A binder for this site on the UPF0251 protein Fbal_3118, from Ferrimonas balearica, faced a mixed chemical problem. The target's helices presented nonpolar side chains among charged ones, while a neighboring strand offered backbone groups that would need hydrogen-bond partners once removed from water. Every structure and binding outcome described here was computed, not measured.

Target sequence: MVRPRKPRCLCANAPCSLFKPNGIPARDLPRQRLTAEEFEALSLVDAEGLNQLQAAERMGVSRQTLGNALGRARRKIAEAITQGHAIELPSEVEGA

Starting minibinder, 69 residues: QISYPELTREYFKEFKSKKQTKKFLKAITRFLFKKRKEAIEEKGSNIPELDNSEMVKFVRKTGKRILSS

Predicted structure:
């Protein structure tokens, strides 16, 4: 699947949202890239507080698919926070 | 002066269960999404920066809370 290169929000020349340590240019940082599926799973379960069944239903996927995406997303967050990596979102993630 | 990645790694070593680590990651995720939302709505920022001092405060507060629970 080709990831969108053009953001849907104010970040026309870069990913829509990128969490990064201050004082280091984004081009010089290792980054953890979340897929759209990973971002949505993380948003629904960990940010909004839905349980995994509710989140899977909202996303139109099986509970197993949701759990796998959530696990990958959580690992990427853990790596970024422990290592000071940037966190990059897909360019076509709406309202993220 | 400690960096937030260093402090986070120290708390991960102190957590006794995957449940504690999961709680910590959920709290961090909520905090990051809140910071992103604020940056977009208030300033139209495309790239939220994580201030080390602010992150260290949050990591320390959250880590202590989880270890004491």
């Amino acid at each position: 699947m080709v990831r969108p290169r053009k953001p849907r929000c104010l970040c026309a020349n870069a990913p829509c949202s990128l969490f990064k340590p201050n004082g280091i240019p984004a081009r010089d940082l290792p980054r953890q890239r979340l897929t759209a599926e990973e971002f949505e799973a993380l948003s629904l379960v960990d940010a909004e507080g839905l349980n995994q069944l509710q989140a899977a239903e909202r996303m139109g996927v099986s509970r197993q698919t949701l759990g796998n995406a959530l696990g990958r997303a959580r690992r990427k967050i853990a790596e970024a926070i422990t290592q000071g990596h940037a966190i990059e979102l897909p360019s076509e993630v709406e309202g993220a | 002066q400690i960096s937030y990645p260093e402090l986070t790694r120290e708390y991960f070593k102190e957590f006794k269960s995957k449940k504690q680590t999961k709680k910590f990651l959920k709290a961090i995720t909520r905090f990051l999404f809140k910071k992103r939302k604020e940056a977009i709505e208030e300033k139209g920022s495309n790239i939220p920066e994580l201030d080390n001092s602010e992150m260290v405060k949050f990591v320390r507060k959250t880590g202590k809370r989880i270890l004491s629970s």

The starting design met the site with two helices and a short strand. Each trial changed the current lead and was compared with it.

## Trial 1: Arg36 and Asn46

With R36L + N46S introduced, predicted binding stayed about the same. In the binder's second helix, leucine gave up Arg36's hydrogen bond to target Ser17, kept contact with Phe19 and Leu89, and reached Phe39. Binder loop residue Asn46 had only grazed the target, and serine made no lasting contact. Neither change was kept.

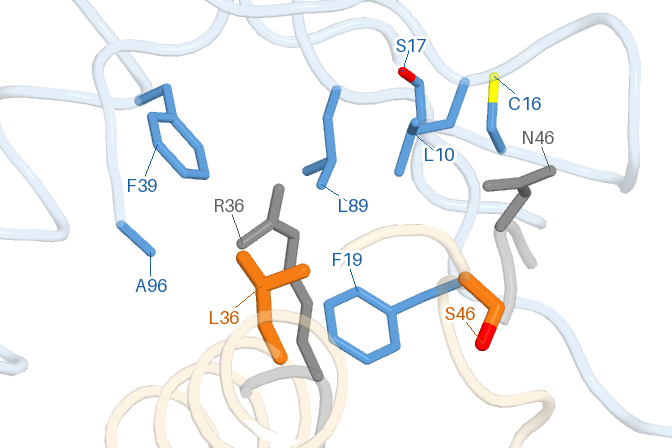
R36L + N46S, with old side chains in gray, new ones in orange and target residues, including Ser17, Phe19, Phe39 and Leu89, in blue. Each close-up shows one of several predicted models, with close polar atoms joined by dashes; the text counts only contacts that most of the models share.

## Trial 2: Thr8

T8A was neutral for predicted binding. Thr8, in the binder's first helix, had rested against target Ile81 and Thr82, which the shorter alanine scarcely reached. That packing apparently contributed little, and the lead was unchanged.

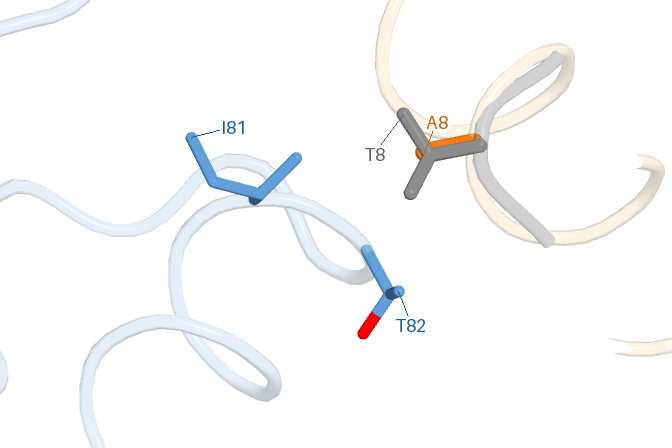
T8A beside target Ile81 and Thr82.

## Trial 3: Arg9

R9S left modelled affinity essentially unchanged. Arg9, also in the first helix, had packed against target Thr82 and hydrogen-bonded to its backbone; serine only brushed that residue. The bond seemed dispensable, perhaps because water could replace it, but the lead retained arginine.

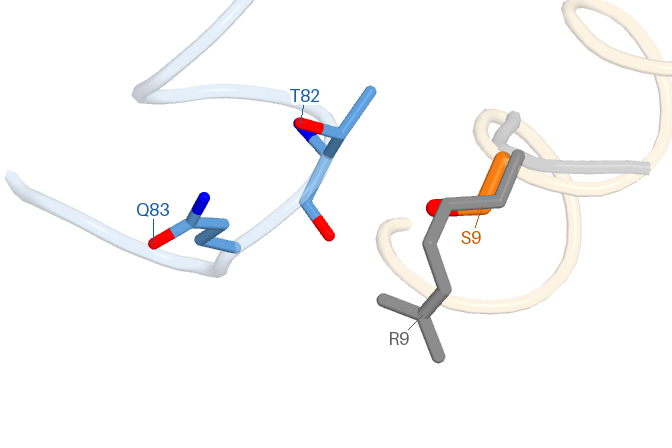
R9S near target Thr82 and Gln83.

## Trial 4: Thr8 and Lys26

Under the T8L + K26S variant, predicted interaction was strongly disfavored. Binder Leu8 touched target Ile81 but no longer Thr82. In the second helix, Lys26 had lain against target Asp46 and near the like-charged Arg74, whereas serine hardly reached Asp46. Crowding by leucine or lost lysine packing could have been responsible, but the trial did not separate them. Both changes were dropped.

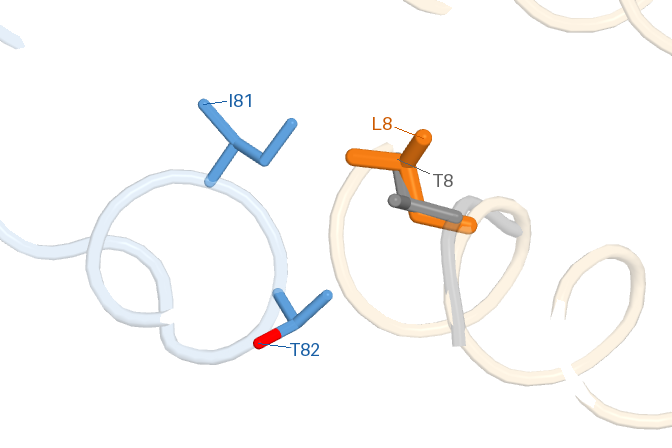
T8L beside target Ile81 and Thr82.

## Trial 5: Tyr4 and Asn46

Y4W + N46L compromised predicted affinity. Tryptophan in the binder's first helix kept Tyr4's contact with target Ile81 and added Phe19, while Leu46 settled against target Cys16. However, binder Leu50 lost its backbone hydrogen bond to target Lys20. The added bulk may have disturbed strand pairing, though neither change could be blamed individually. The pair was discarded.

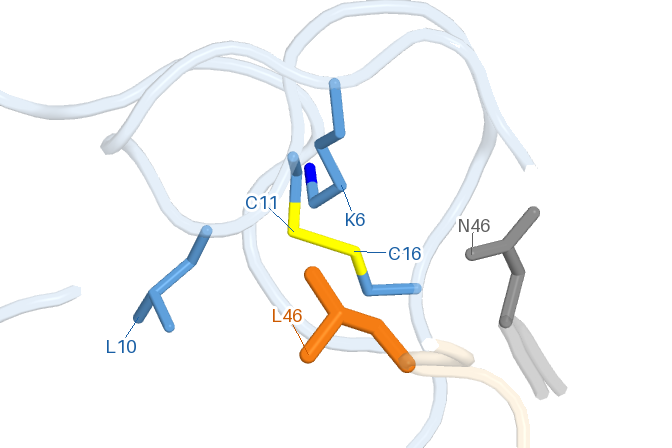
N46L with target Lys6, Leu10, Cys11 and Cys16.

## Trial 6: Thr8 and Arg36

T8A + R36K had no appreciable effect on computed binding. Binder Ala8 again largely withdrew from target Ile81 and Thr82. Lys36 lost arginine's hydrogen bond to target Ser17 but still lay against Phe19 and Leu89, suggesting that a long carbon chain was sufficient there. The starting design remained the lead.

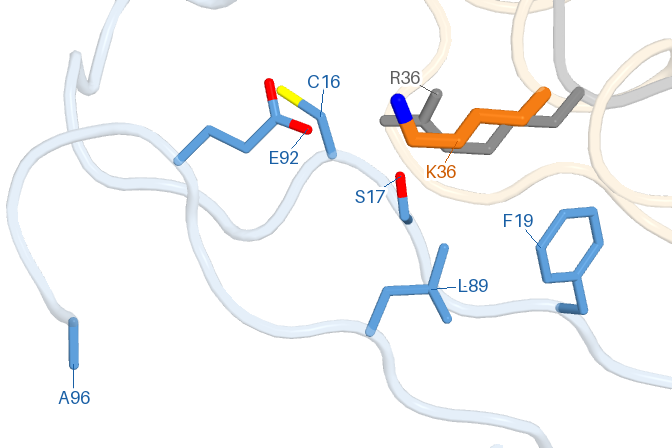
R36K near target Ser17, Phe19 and Leu89.

## Trial 7: Phe12

When F12N was introduced, predicted binding held roughly steady. The ring in the binder's first helix had covered target Ala78 and Thr82; asparagine merely skimmed Thr82. New contacts from binder Tyr4 and Met55 to target Phe19 may have compensated. The change was not adopted.

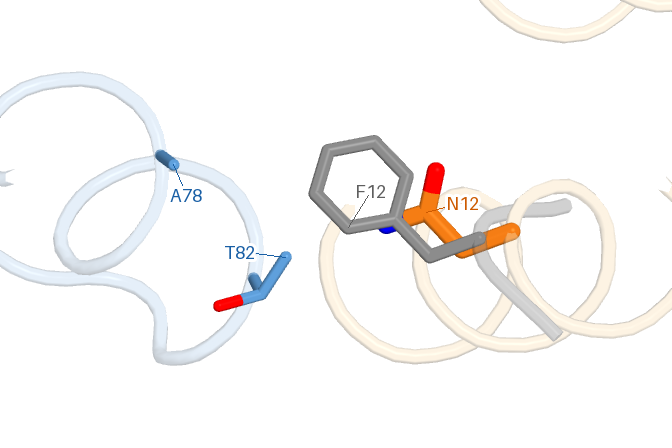
F12N opposite target Ala78 and Thr82.

## Trial 8: Pro48

P48V was favorable for predicted binding. Pro48, in the binder's strand, had packed against target Leu18 and Phe19 and formed a backbone hydrogen bond with Lys20. Valine kept the Phe19 contact and that bond, and added a backbone bond with Leu18.

Proline lacks an amide hydrogen to donate, whereas valine has one and favors an extended backbone. Better strand pairing was therefore the likely explanation, although binder Arg30 also gained a hydrogen bond to the target backbone. This design became the current lead.

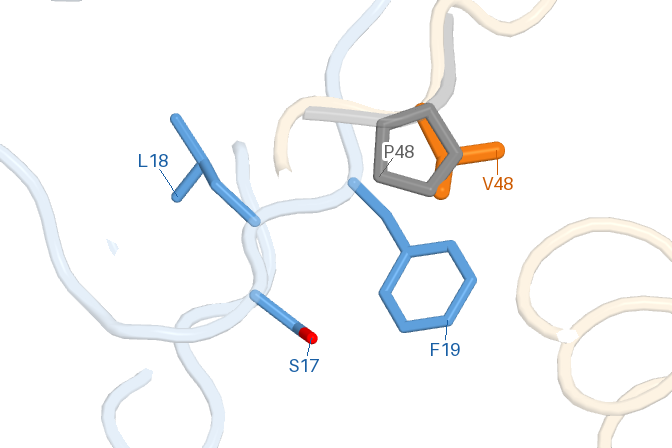
P48V alongside target Ser17, Leu18 and Phe19.

## Trial 9: Tyr4

Y4L lowered modelled affinity sharply. Binder Tyr4 had packed against target Ile81, but leucine contacted Phe19 instead, and neighboring binder Pro5 lost touch with target Gly84. Tyrosine's size and shape probably helped seat the first helix in a way that hydrophobicity alone could not. Tyrosine stayed.

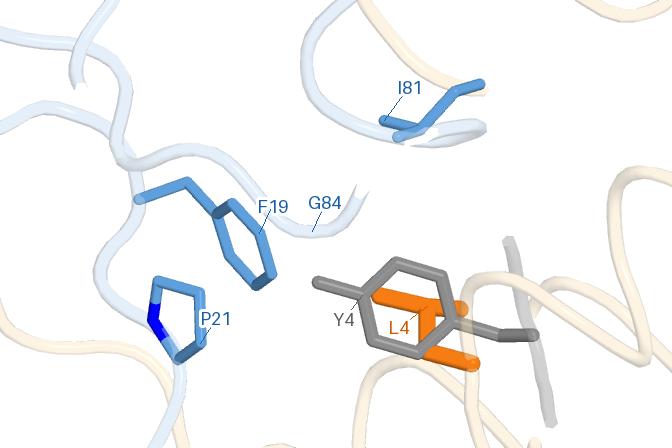
Y4L among target Phe19, Pro21, Ile81 and Gly84.

## Trial 10: Lys26 and Ile47

With K26E + I47L, predicted interaction was largely unaffected. Glutamate preserved binder Lys26's packing against target Asp46, but exchanged a like-charge encounter with Arg74 for one with Asp46. With opposite charges so close together on the target, either sign plausibly met some repulsion. In the binder's strand, Leu47 touched target Leu18 and Lys20 just as isoleucine had. The lead stood.

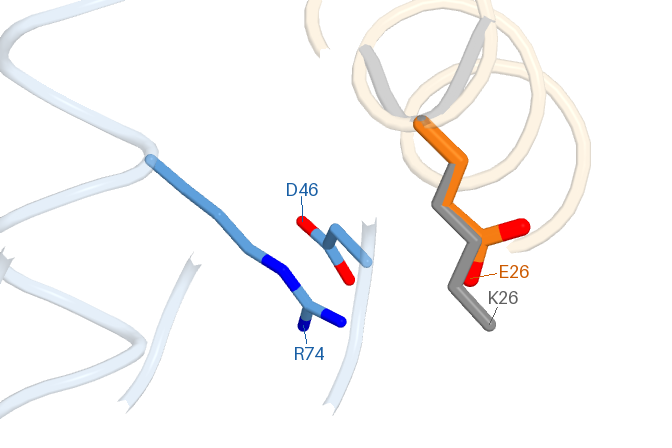
K26E near target Asp46 and Arg74.

## Trial 11: Lys22 and Asn46

K22I + N46R boosted predicted affinity. Lys22, in the binder's second helix, had sat against the positively charged target Arg74; isoleucine removed that like-charge pairing and made little contact. In the binder's loop, Arg46 kept the backbone hydrogen bond to target Leu18 that Asn46 made in the lead. It also stretched along target Pro15, Cys16 and Ser17 and formed a salt bridge with Glu92.

Reduced repulsion and wider loop contact were both plausible causes, and neither change was tested alone. Both joined P48V in the new lead.

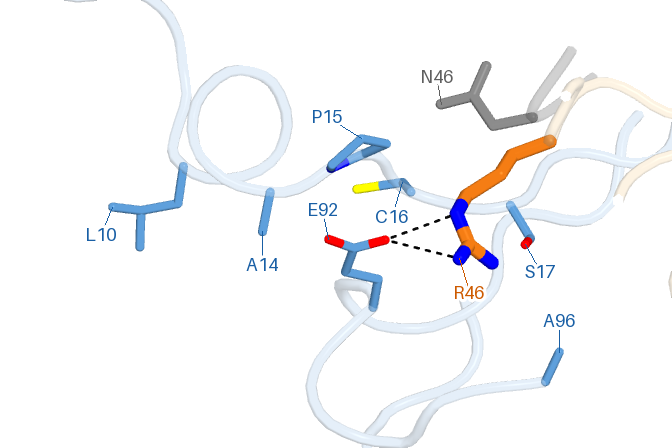
N46R with target Pro15, Cys16, Ser17 and Glu92.

## Trial 12: Ile28

I28L made no real difference to computed binding. Leucine in the binder's second helix maintained isoleucine's contact with target Ile81 and added Ile77, while binder Phe12 lost contact with target Ala78. This nonpolar patch seemed to accept either isomer, and isoleucine was retained.

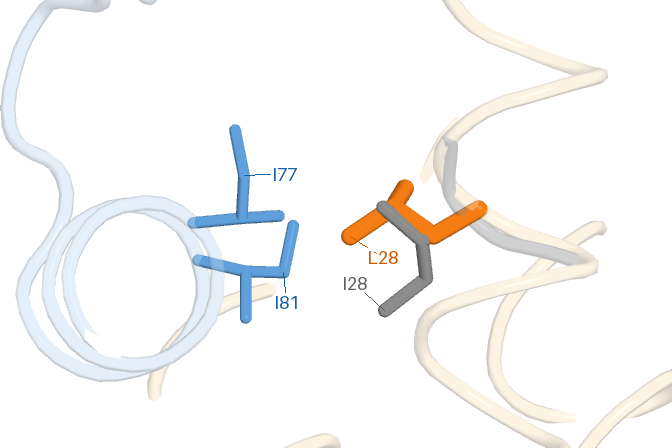
I28L against target Ile77 and Ile81.

## Trial 13: Arg36 and Glu49

After R36L + E49D, predicted binding remained about level. Binder Leu36 touched target Ser17 and Phe19 but lacked arginine's Ser17 hydrogen bond and Leu89 contact. In the binder's strand, the shorter Asp49 preserved glutamate's salt bridge to target Lys20 and its contact with Asn22, so either acid appeared adequate. Neither change was carried forward.

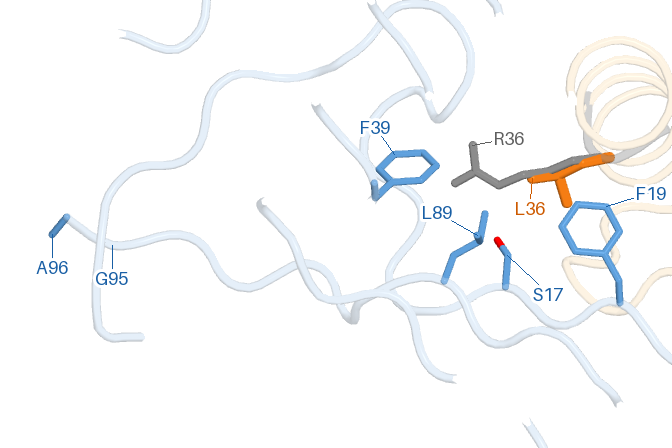
R36L near target Ser17, Phe19 and Leu89.

## Trial 14: Arg9

R9P was strongly unfavorable for predicted binding. Proline lost Arg9's hold on target Thr82, and the binder shifted, with its Pro5 leaving target Thr82, Gln83 and Gly84. Because serine had been tolerated here, the missing arginine hydrogen bond was an unlikely explanation. More probably, proline distorted the first helix through its rigid ring and missing amide hydrogen. The change was rejected.

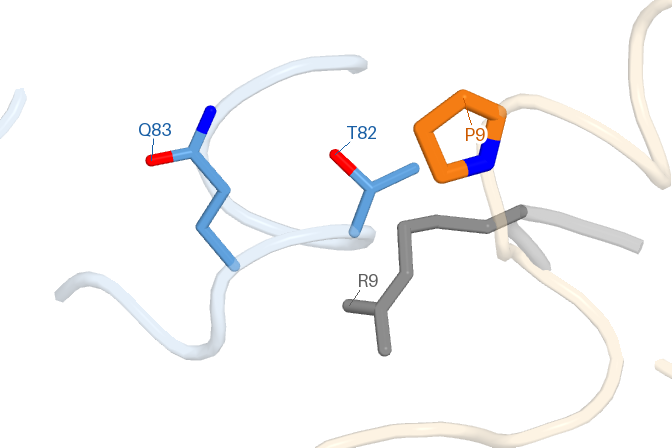
R9P near target Thr82 and Gln83.

## Trial 15: Phe33 and Arg46

F33E + R46L left modelled affinity about where it was. Phe33, in the binder's second helix, had covered target Phe39, Ser43 and Ala47, while glutamate found no stable partner. Binder Leu46 kept the backbone bond to target Leu18 and packing on Pro15 and Cys16, but lost Ser17 and the Glu92 salt bridge. The contacts did not explain why these losses cost so little, and the result cautioned against crediting that salt bridge for the gain in trial 11. The lead was unchanged.

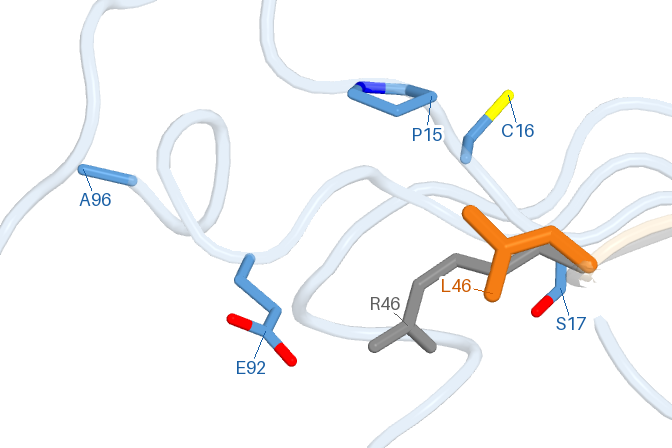
R46L with target Pro15, Cys16, Ser17 and Glu92.

## Trial 16: Arg36

With R36L alone, predicted interaction was essentially unaffected. Binder Leu36 again lay against target Ser17 and Phe19 without arginine's hydrogen bond or Leu89 contact. Binder Arg46 picked up a hydrogen bond to Ser17, possibly compensating. The change was not kept.

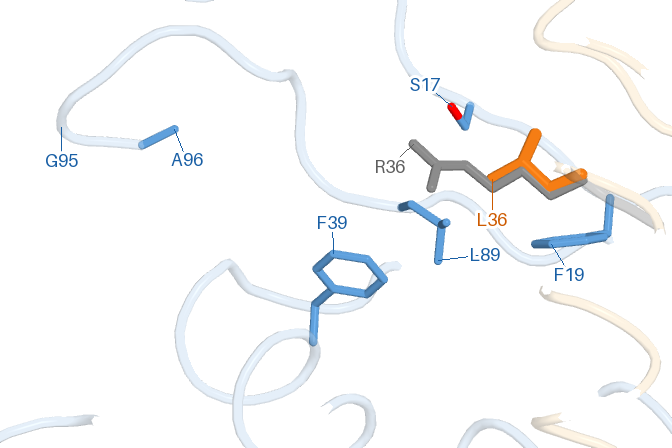
R36L beside target Ser17, Phe19 and Leu89.

## What the target favored

The best design carried K22I + N46R + P48V. It was predicted to bind far better than the starting design, and its interface was modelled with confidence.

Final sequence: QISYPELTREYFKEFKSKKQTIKFLKAITRFLFKKRKEAIEEKGSRIVELDNSEMVKFVRKTGKRILSS

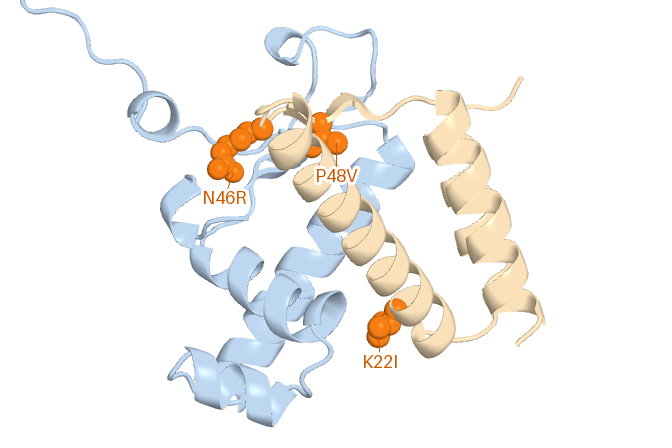
The final complex, with the target in pale blue, the binder in pale orange and side chains that differ from the start as orange spheres.

The predictions favored a binder strand paired with the backbone of target Leu18, Lys20 and Asn22, with valine rather than proline at binder position 48 and Leu50 against target Phe19. Either acid at binder position 49 could meet target Lys20. They also favored Ile22 together with Arg46 in the binder, removing a positive charge beside target Arg74 and extending contact along the Pro15 to Ser17 loop.

On the helical side, the models favored binder Tyr4 and a branched nonpolar residue at position 28 against target Ile81. Binder position 36 accepted arginine, lysine or leucine over target Phe19, while the rings of binder Phe12 and Phe33 mattered less than their contacts suggested. The changes to avoid, by these predictions, were proline at position 9 in the first helix, leucine in place of Tyr4, and the combinations T8L + K26S and Y4W + N46L.